# Fitting a nanobody to the helices of TsaE

A helix keeps most of its backbone hydrogen bonds to itself, so a binder that lands on one has to work mainly with side chains. On TsaE, a tRNA threonylcarbamoyladenosine biosynthesis protein from Gammaproteobacteria, our largely helical site mixes greasy side chains with polar and charged ones. The chemical problem is how to cover the greasy patches while keeping the polar groups partnered or in water.

The structures and outcomes here are all computed predictions, and none is a measurement.

The target sequence is: MSYPETSFFANTPEETAILAQDLASAVSAESSTEAVIYLDGDLGAGKTTFSRYFIQSFGHTGSVKSPTYTLVEPYELSEVSIFHFDLYRLADPEELEFMGIRDYFGEGNIALVEWSEKGGQFLASPDLVISIEITSTGRQFSIQAKSAKGARILQNCKCA

The starting nanobody, 121 residues long, is: QVQLVESGGRLVQTGGSLRLSCAASGDILGIIFMGWFRQAPGKEREFVAAIFGEDGSTYYADSVAGRFTISRDNAKNTVALQMNSLKPEDTAIYYCAALVVLRGRPAERYWGQGTQVTVSS

Numbering runs sequentially along each chain, without an antibody numbering scheme. Each design makes one mutation in the parent, the best nanobody so far, and is compared with it.

## R to Y at position 109

Might the variant with R to Y at position 109 be expected to bind the target more poorly? Yes, much poorer binding is expected. In the parent, R109 of CDR3 rests against the target's I18. With tyrosine, the nanobody has no reliably predicted placement. A broad, rigid ring may not fit where a flexible chain does, and we keep the starting design.

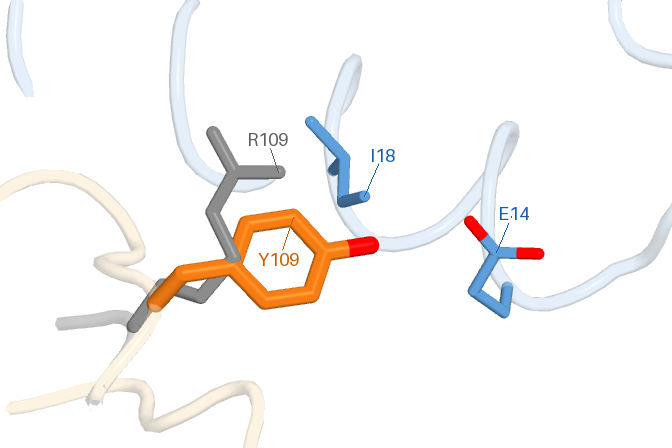
R to Y at position 109, overlaid on the parent's pose near target E14 and I18, with the old side chain gray, the new one orange and target residues blue. Dashes in these pictures mark polar contacts in a single prediction; the text goes by what most predictions agree on, which may be fewer bonds.

## E to D at position 54

How would you characterise the impact of E to D at position 54 on the bound state? The bound state is predicted to be stabilised. E54 in CDR2 forms a salt bridge with the target's R52 and also leans on R52 and S63. Aspartate, one methylene shorter, keeps just the salt bridge. A shorter side chain may give up less freedom to make the same charge pair, though the contacts alone don't explain the gain. This design becomes the parent.

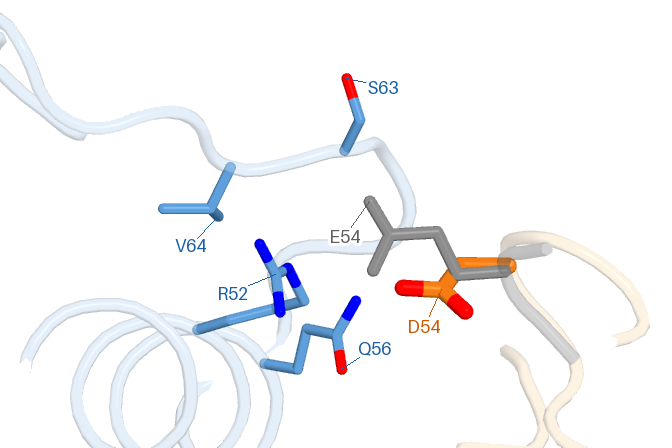
E to D at position 54, with target R52, Q56, S63 and V64.

## I to S at position 32

Should I to S at position 32 be avoided? Yes, predicted binding drops sharply. I32 in CDR1 lies against the target's Y53 and Q56, and the serine variant finds no convincing way to dock. A small hydroxyl-bearing side chain is probably a poor substitute for branched hydrocarbon beside an aromatic ring.

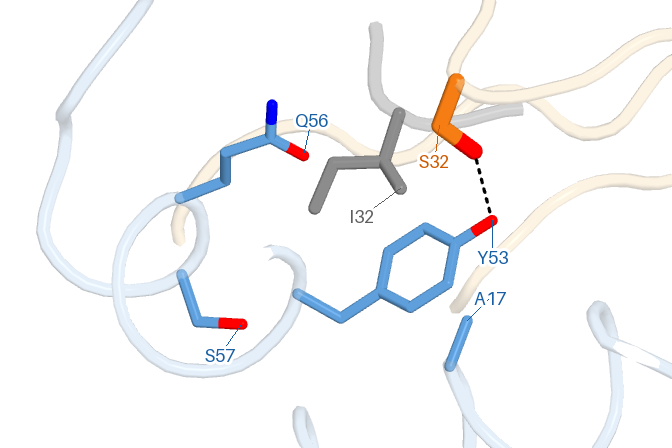
I to S at position 32, with target A17, Y53, Q56 and S57.

## V to I at position 101

Is V to I at position 101 likely to weaken binding? Yes, the model expects it to be far weaker. V101 in CDR3 sits against G59 in a target loop, and with isoleucine the arrangement of the complex becomes uncertain. Glycine has no side chain, so the valine is resting on backbone. There may be no room for even one more carbon.

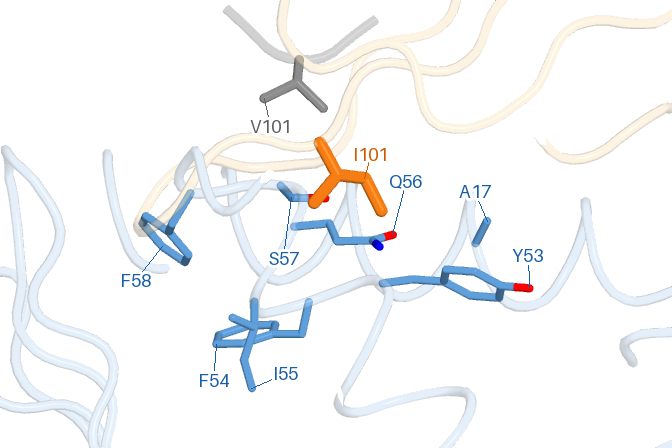
V to I at position 101, overlaid on the parent's pose near target Y53, Q56, S57 and F58.

## Y to R at position 59

What does Y to R at position 59 do to the bound state? It is predicted to destabilise it. The nanobody's Y59, in CDR2, contacts the target's P13. Arginine keeps that contact and adds a salt bridge to the target's E14. Elsewhere, the nanobody's A50 now meets E14, and its D54 hydrogen-bonds to the target's Q56.

These additions don't account for the decline. Aromatic rings pair well with proline, and an exposed salt bridge may not repay the loss of that pairing.

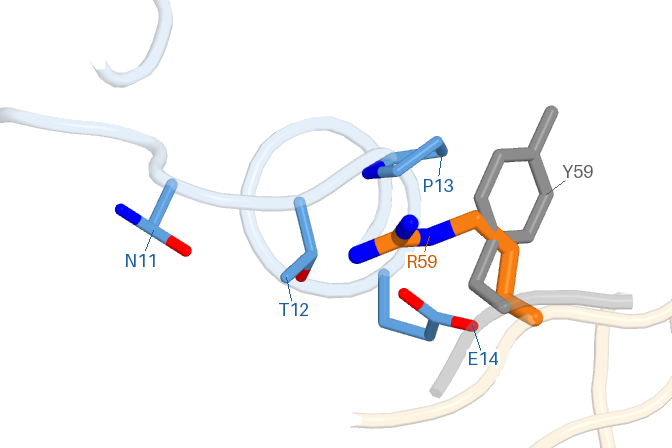
Y to R at position 59, with target N11, T12, P13 and E14.

## Y to G at position 59

Is Y to G at position 59 a mutation to avoid? Yes, modelled binding drops. Glycine loses the tyrosine's contact with the target's P13 and only grazes E14. The same new contacts from the nanobody's A50 and D54 appear, again without making up the difference. Both replacements point to the value of a ring against P13, and Y59 stays.

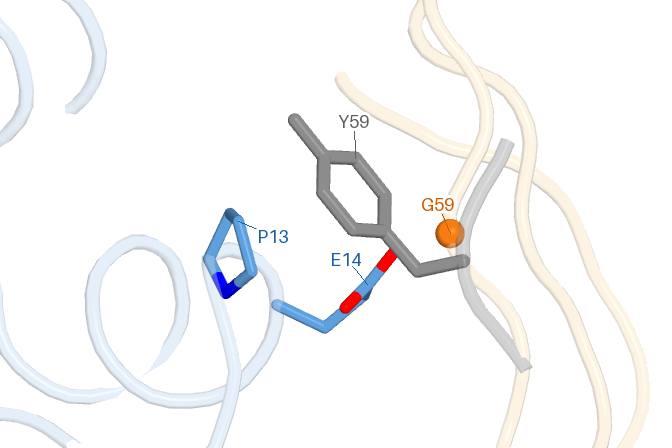
Y to G at position 59, with target P13 and E14.

## F to L at position 52

Might F to L at position 52 be expected to give a poorer binder? Yes, a far poorer one is predicted. The nanobody's F52, in CDR2, nestles among the target's P13, E14 and Y53. The leucine variant yields no dependable model of the complex. Since leucine is also hydrophobic, the size and flat face of the ring seem to matter.

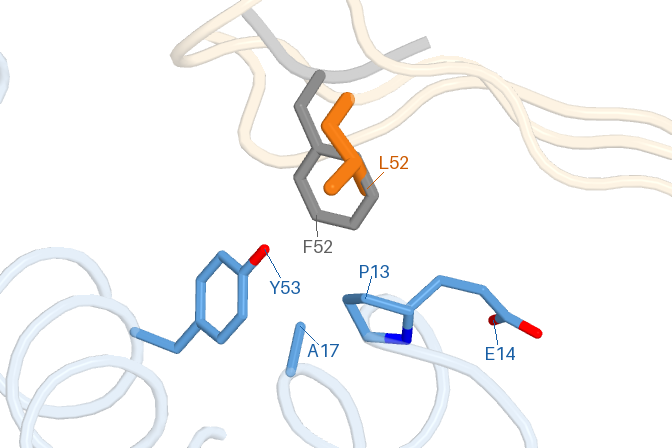
F to L at position 52, with target P13, E14, A17 and Y53.

## P to L at position 106

How does P to L at position 106 affect the bound state? The computed bound state is more stable. P106 in CDR3 touches the target's S25 and S28. Leucine keeps both and reaches A24 and F58 as well, plausibly covering nonpolar surface that proline leaves open.

The nanobody's R109 also no longer sits close to the target's K158, which may ease repulsion between their positive charges. This design is the new parent, carrying D54 and L106.

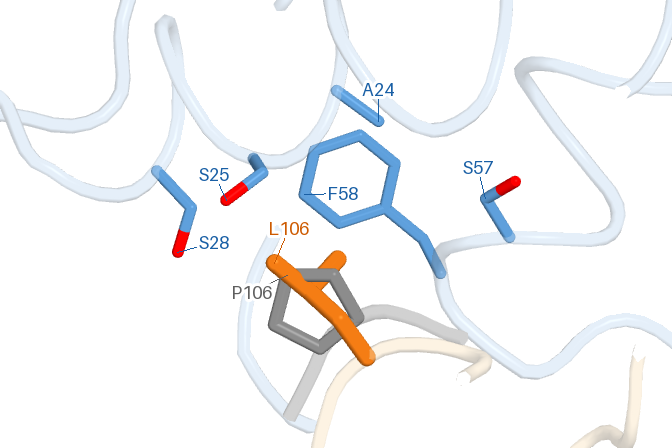
P to L at position 106, with target A24, S25, S28, S57 and F58.

## A to G at position 107

Should we steer clear of A to G at position 107? Yes, predicted binding falls steeply. The backbone of A107 in CDR3 hydrogen-bonds to the target's Q21 and to the backbone of S57, and the alanine also nudges against S57. With glycine, no bound arrangement can be trusted. Glycine could in principle make the same hydrogen bonds, but it lacks the methyl group and may leave the loop too loose to hold them.

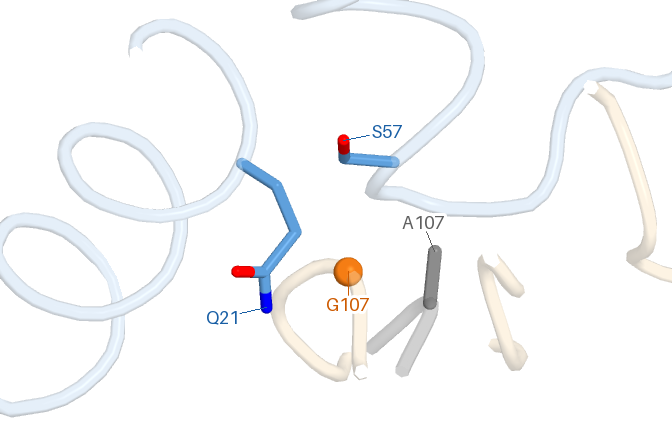
A to G at position 107, overlaid on the parent's pose near target Q21 and S57.

## L to G at position 99

Would we expect poorer binding from L to G at position 99? Yes, we would expect it to be much poorer. L99 in CDR3 covers the target's A17 and Q21, one helical turn apart. The glycine variant has no well-defined position on the target. Removing the side chain probably leaves a hole in the interface and may also loosen the loop.

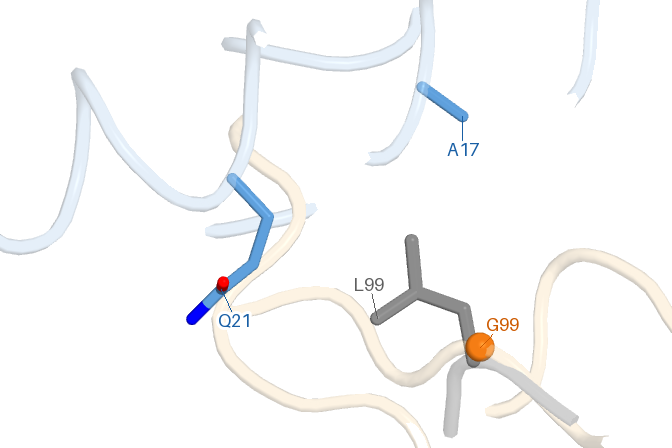
L to G at position 99, overlaid on the parent's pose near target A17 and Q21.

## L to N at position 99

How would you describe the effect of L to N at position 99 on the bound state? It is strongly destabilised in the prediction, which again fails to settle on a complex. Asparagine is roughly leucine's shape, but its amide needs hydrogen-bond partners, and the methyl group of the target's A17 offers none. Together with the glycine result, this suggests that the position needs nonpolar bulk. We keep L99.

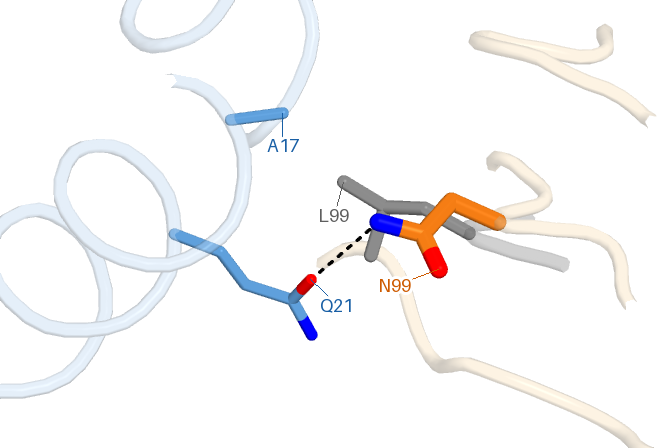
L to N at position 99, with target A17 and Q21.

## L to A at position 106

Should L to A at position 106 be avoided? Yes, computed binding drops a long way. Where the parent's leucine spans the target's A24, S25, S28 and F58, alanine reaches only S25. That fits the earlier gain over proline: the side chain apparently has to be long enough to get to A24 and F58.

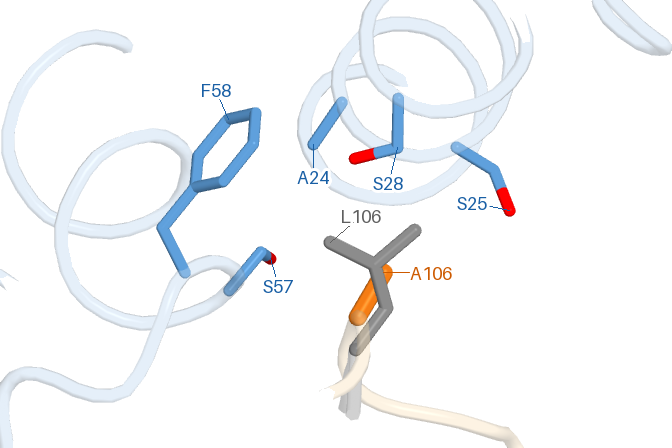
L to A at position 106, with target A24, S25, S28, S57 and F58.

## R to Y at position 109, alongside D54 and L106

Might R to Y at position 109 be expected to bind more poorly in the current parent? Yes, far poorer binding is expected. R109 still lies on the target's I18, and tyrosine once more leaves the docking unresolved. The same outcome in two backgrounds suggests a problem with tyrosine at this spot.

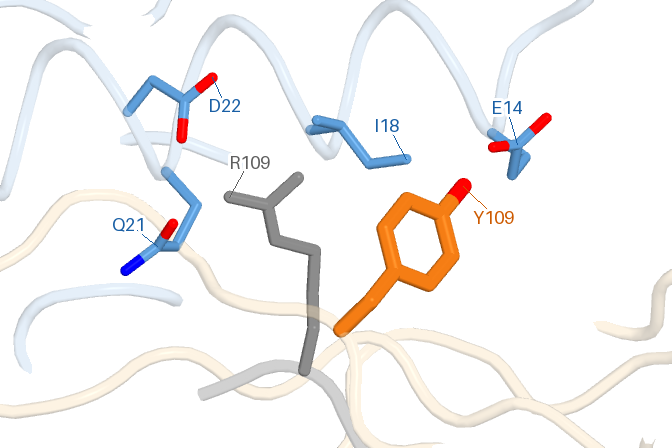
R to Y at position 109, overlaid on the parent's pose near target E14, I18, Q21 and D22.

## R to L at position 109

What is the impact of R to L at position 109 on the bound state? The bound state is predicted to be stabilised. Leucine contacts the target's I18, just as arginine does, so the gain involves no new partner. A compact aliphatic side chain plausibly suits isoleucine better than either a charged chain or a bulky ring. This design becomes the parent, adding L109 to D54 and L106.

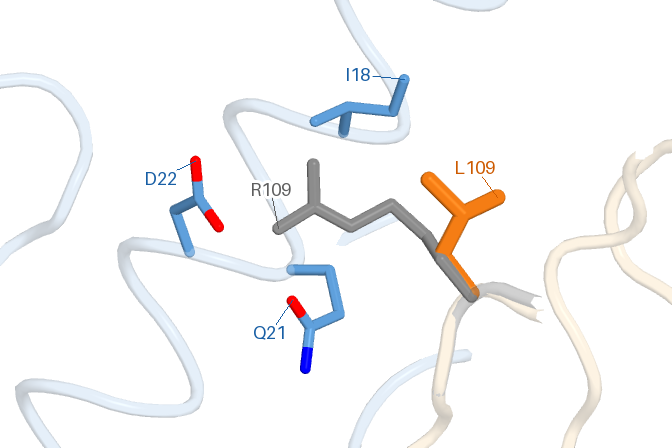
R to L at position 109, with target I18, Q21 and D22.

## L to R at position 106

Is L to R at position 106 best avoided? Yes, predicted binding drops heavily. Arginine keeps leucine's contacts with the target's A24, S25, S28 and F58, and adds a hydrogen bond to S28 and a salt bridge to E79. On contacts alone it looks like an improvement. One possible cost is pulling a charged group out of water beside a nonpolar patch, which would mean that reach helps here only with the right chemistry. L106 stays.

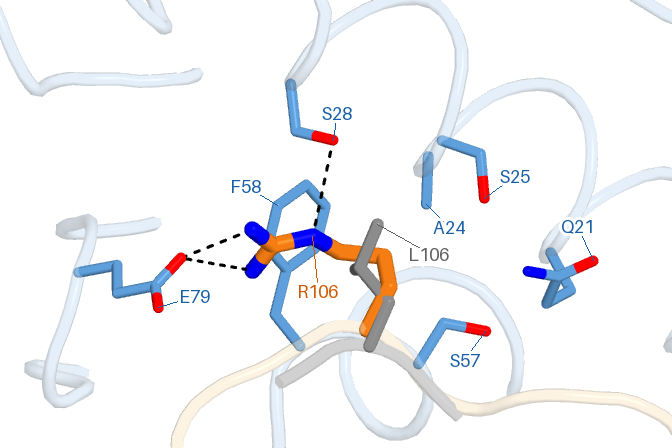
L to R at position 106, with target A24, S25, S28, F58 and E79.

## F to N at position 52

Might F to N at position 52 be expected to weaken binding? Yes, much weaker binding is expected. Asparagine makes a hydrogen bond to the target's Y53 but gives up the ring's snug fit against P13, E14 and Y53. As with leucine, a smaller, non-aromatic side chain seems unable to fill this space, so the parent keeps F52.

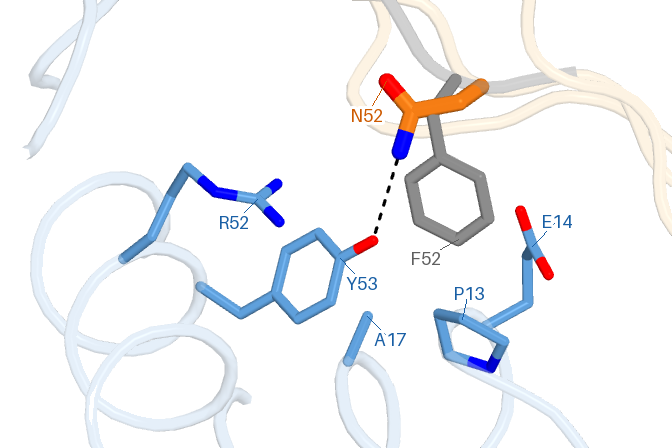
F to N at position 52, with target P13, E14, A17, R52 and Y53.

## The best design

The best design combines E to D at position 54, P to L at position 106 and R to L at position 109. It is predicted to bind far better than the starting nanobody, and its interface is modelled with confidence.

Its sequence is: QVQLVESGGRLVQTGGSLRLSCAASGDILGIIFMGWFRQAPGKEREFVAAIFGDDGSTYYADSVAGRFTISRDNAKNTVALQMNSLKPEDTAIYYCAALVVLRGRLAELYWGQGTQVTVSS

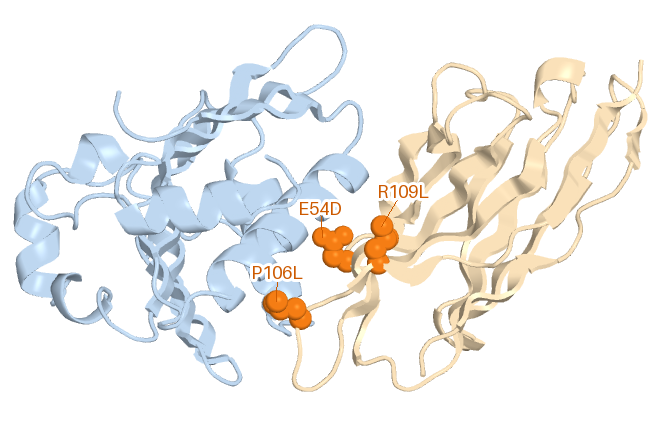
The whole final complex, with the target pale blue, the nanobody pale orange and the side chains that differ from the start as orange spheres.

## What TsaE wants from a binder

The predictions favor aromatic rings around the target's P13, supplied by the nanobody's F52 and Y59. The nanobody's F33 and F47 also meet the target around E14, but neither is varied here, so their importance is untested.

Elsewhere they favor aliphatic side chains of the right size. Leucine does best at position 99 against the target's A17 and Q21, at 109 against I18, and at 106 against A24 and F58. The nanobody's I32 suits the target's Y53 and Q56, and its V101 suits G59. The favored polar links are a short acidic side chain at position 54, paired with the target's R52, and backbone hydrogen bonds from an alanine at 107 to the target's Q21 and S57.

The models argue against shrinking the side chains at 32, 52, 59, 99, 106 and 107, and against isoleucine at 101 or tyrosine at 109. They also disfavor trading a well-fitted ring or leucine for a polar group: at 52, 59 and 106, that trade brings a new hydrogen bond or salt bridge and still lowers predicted binding.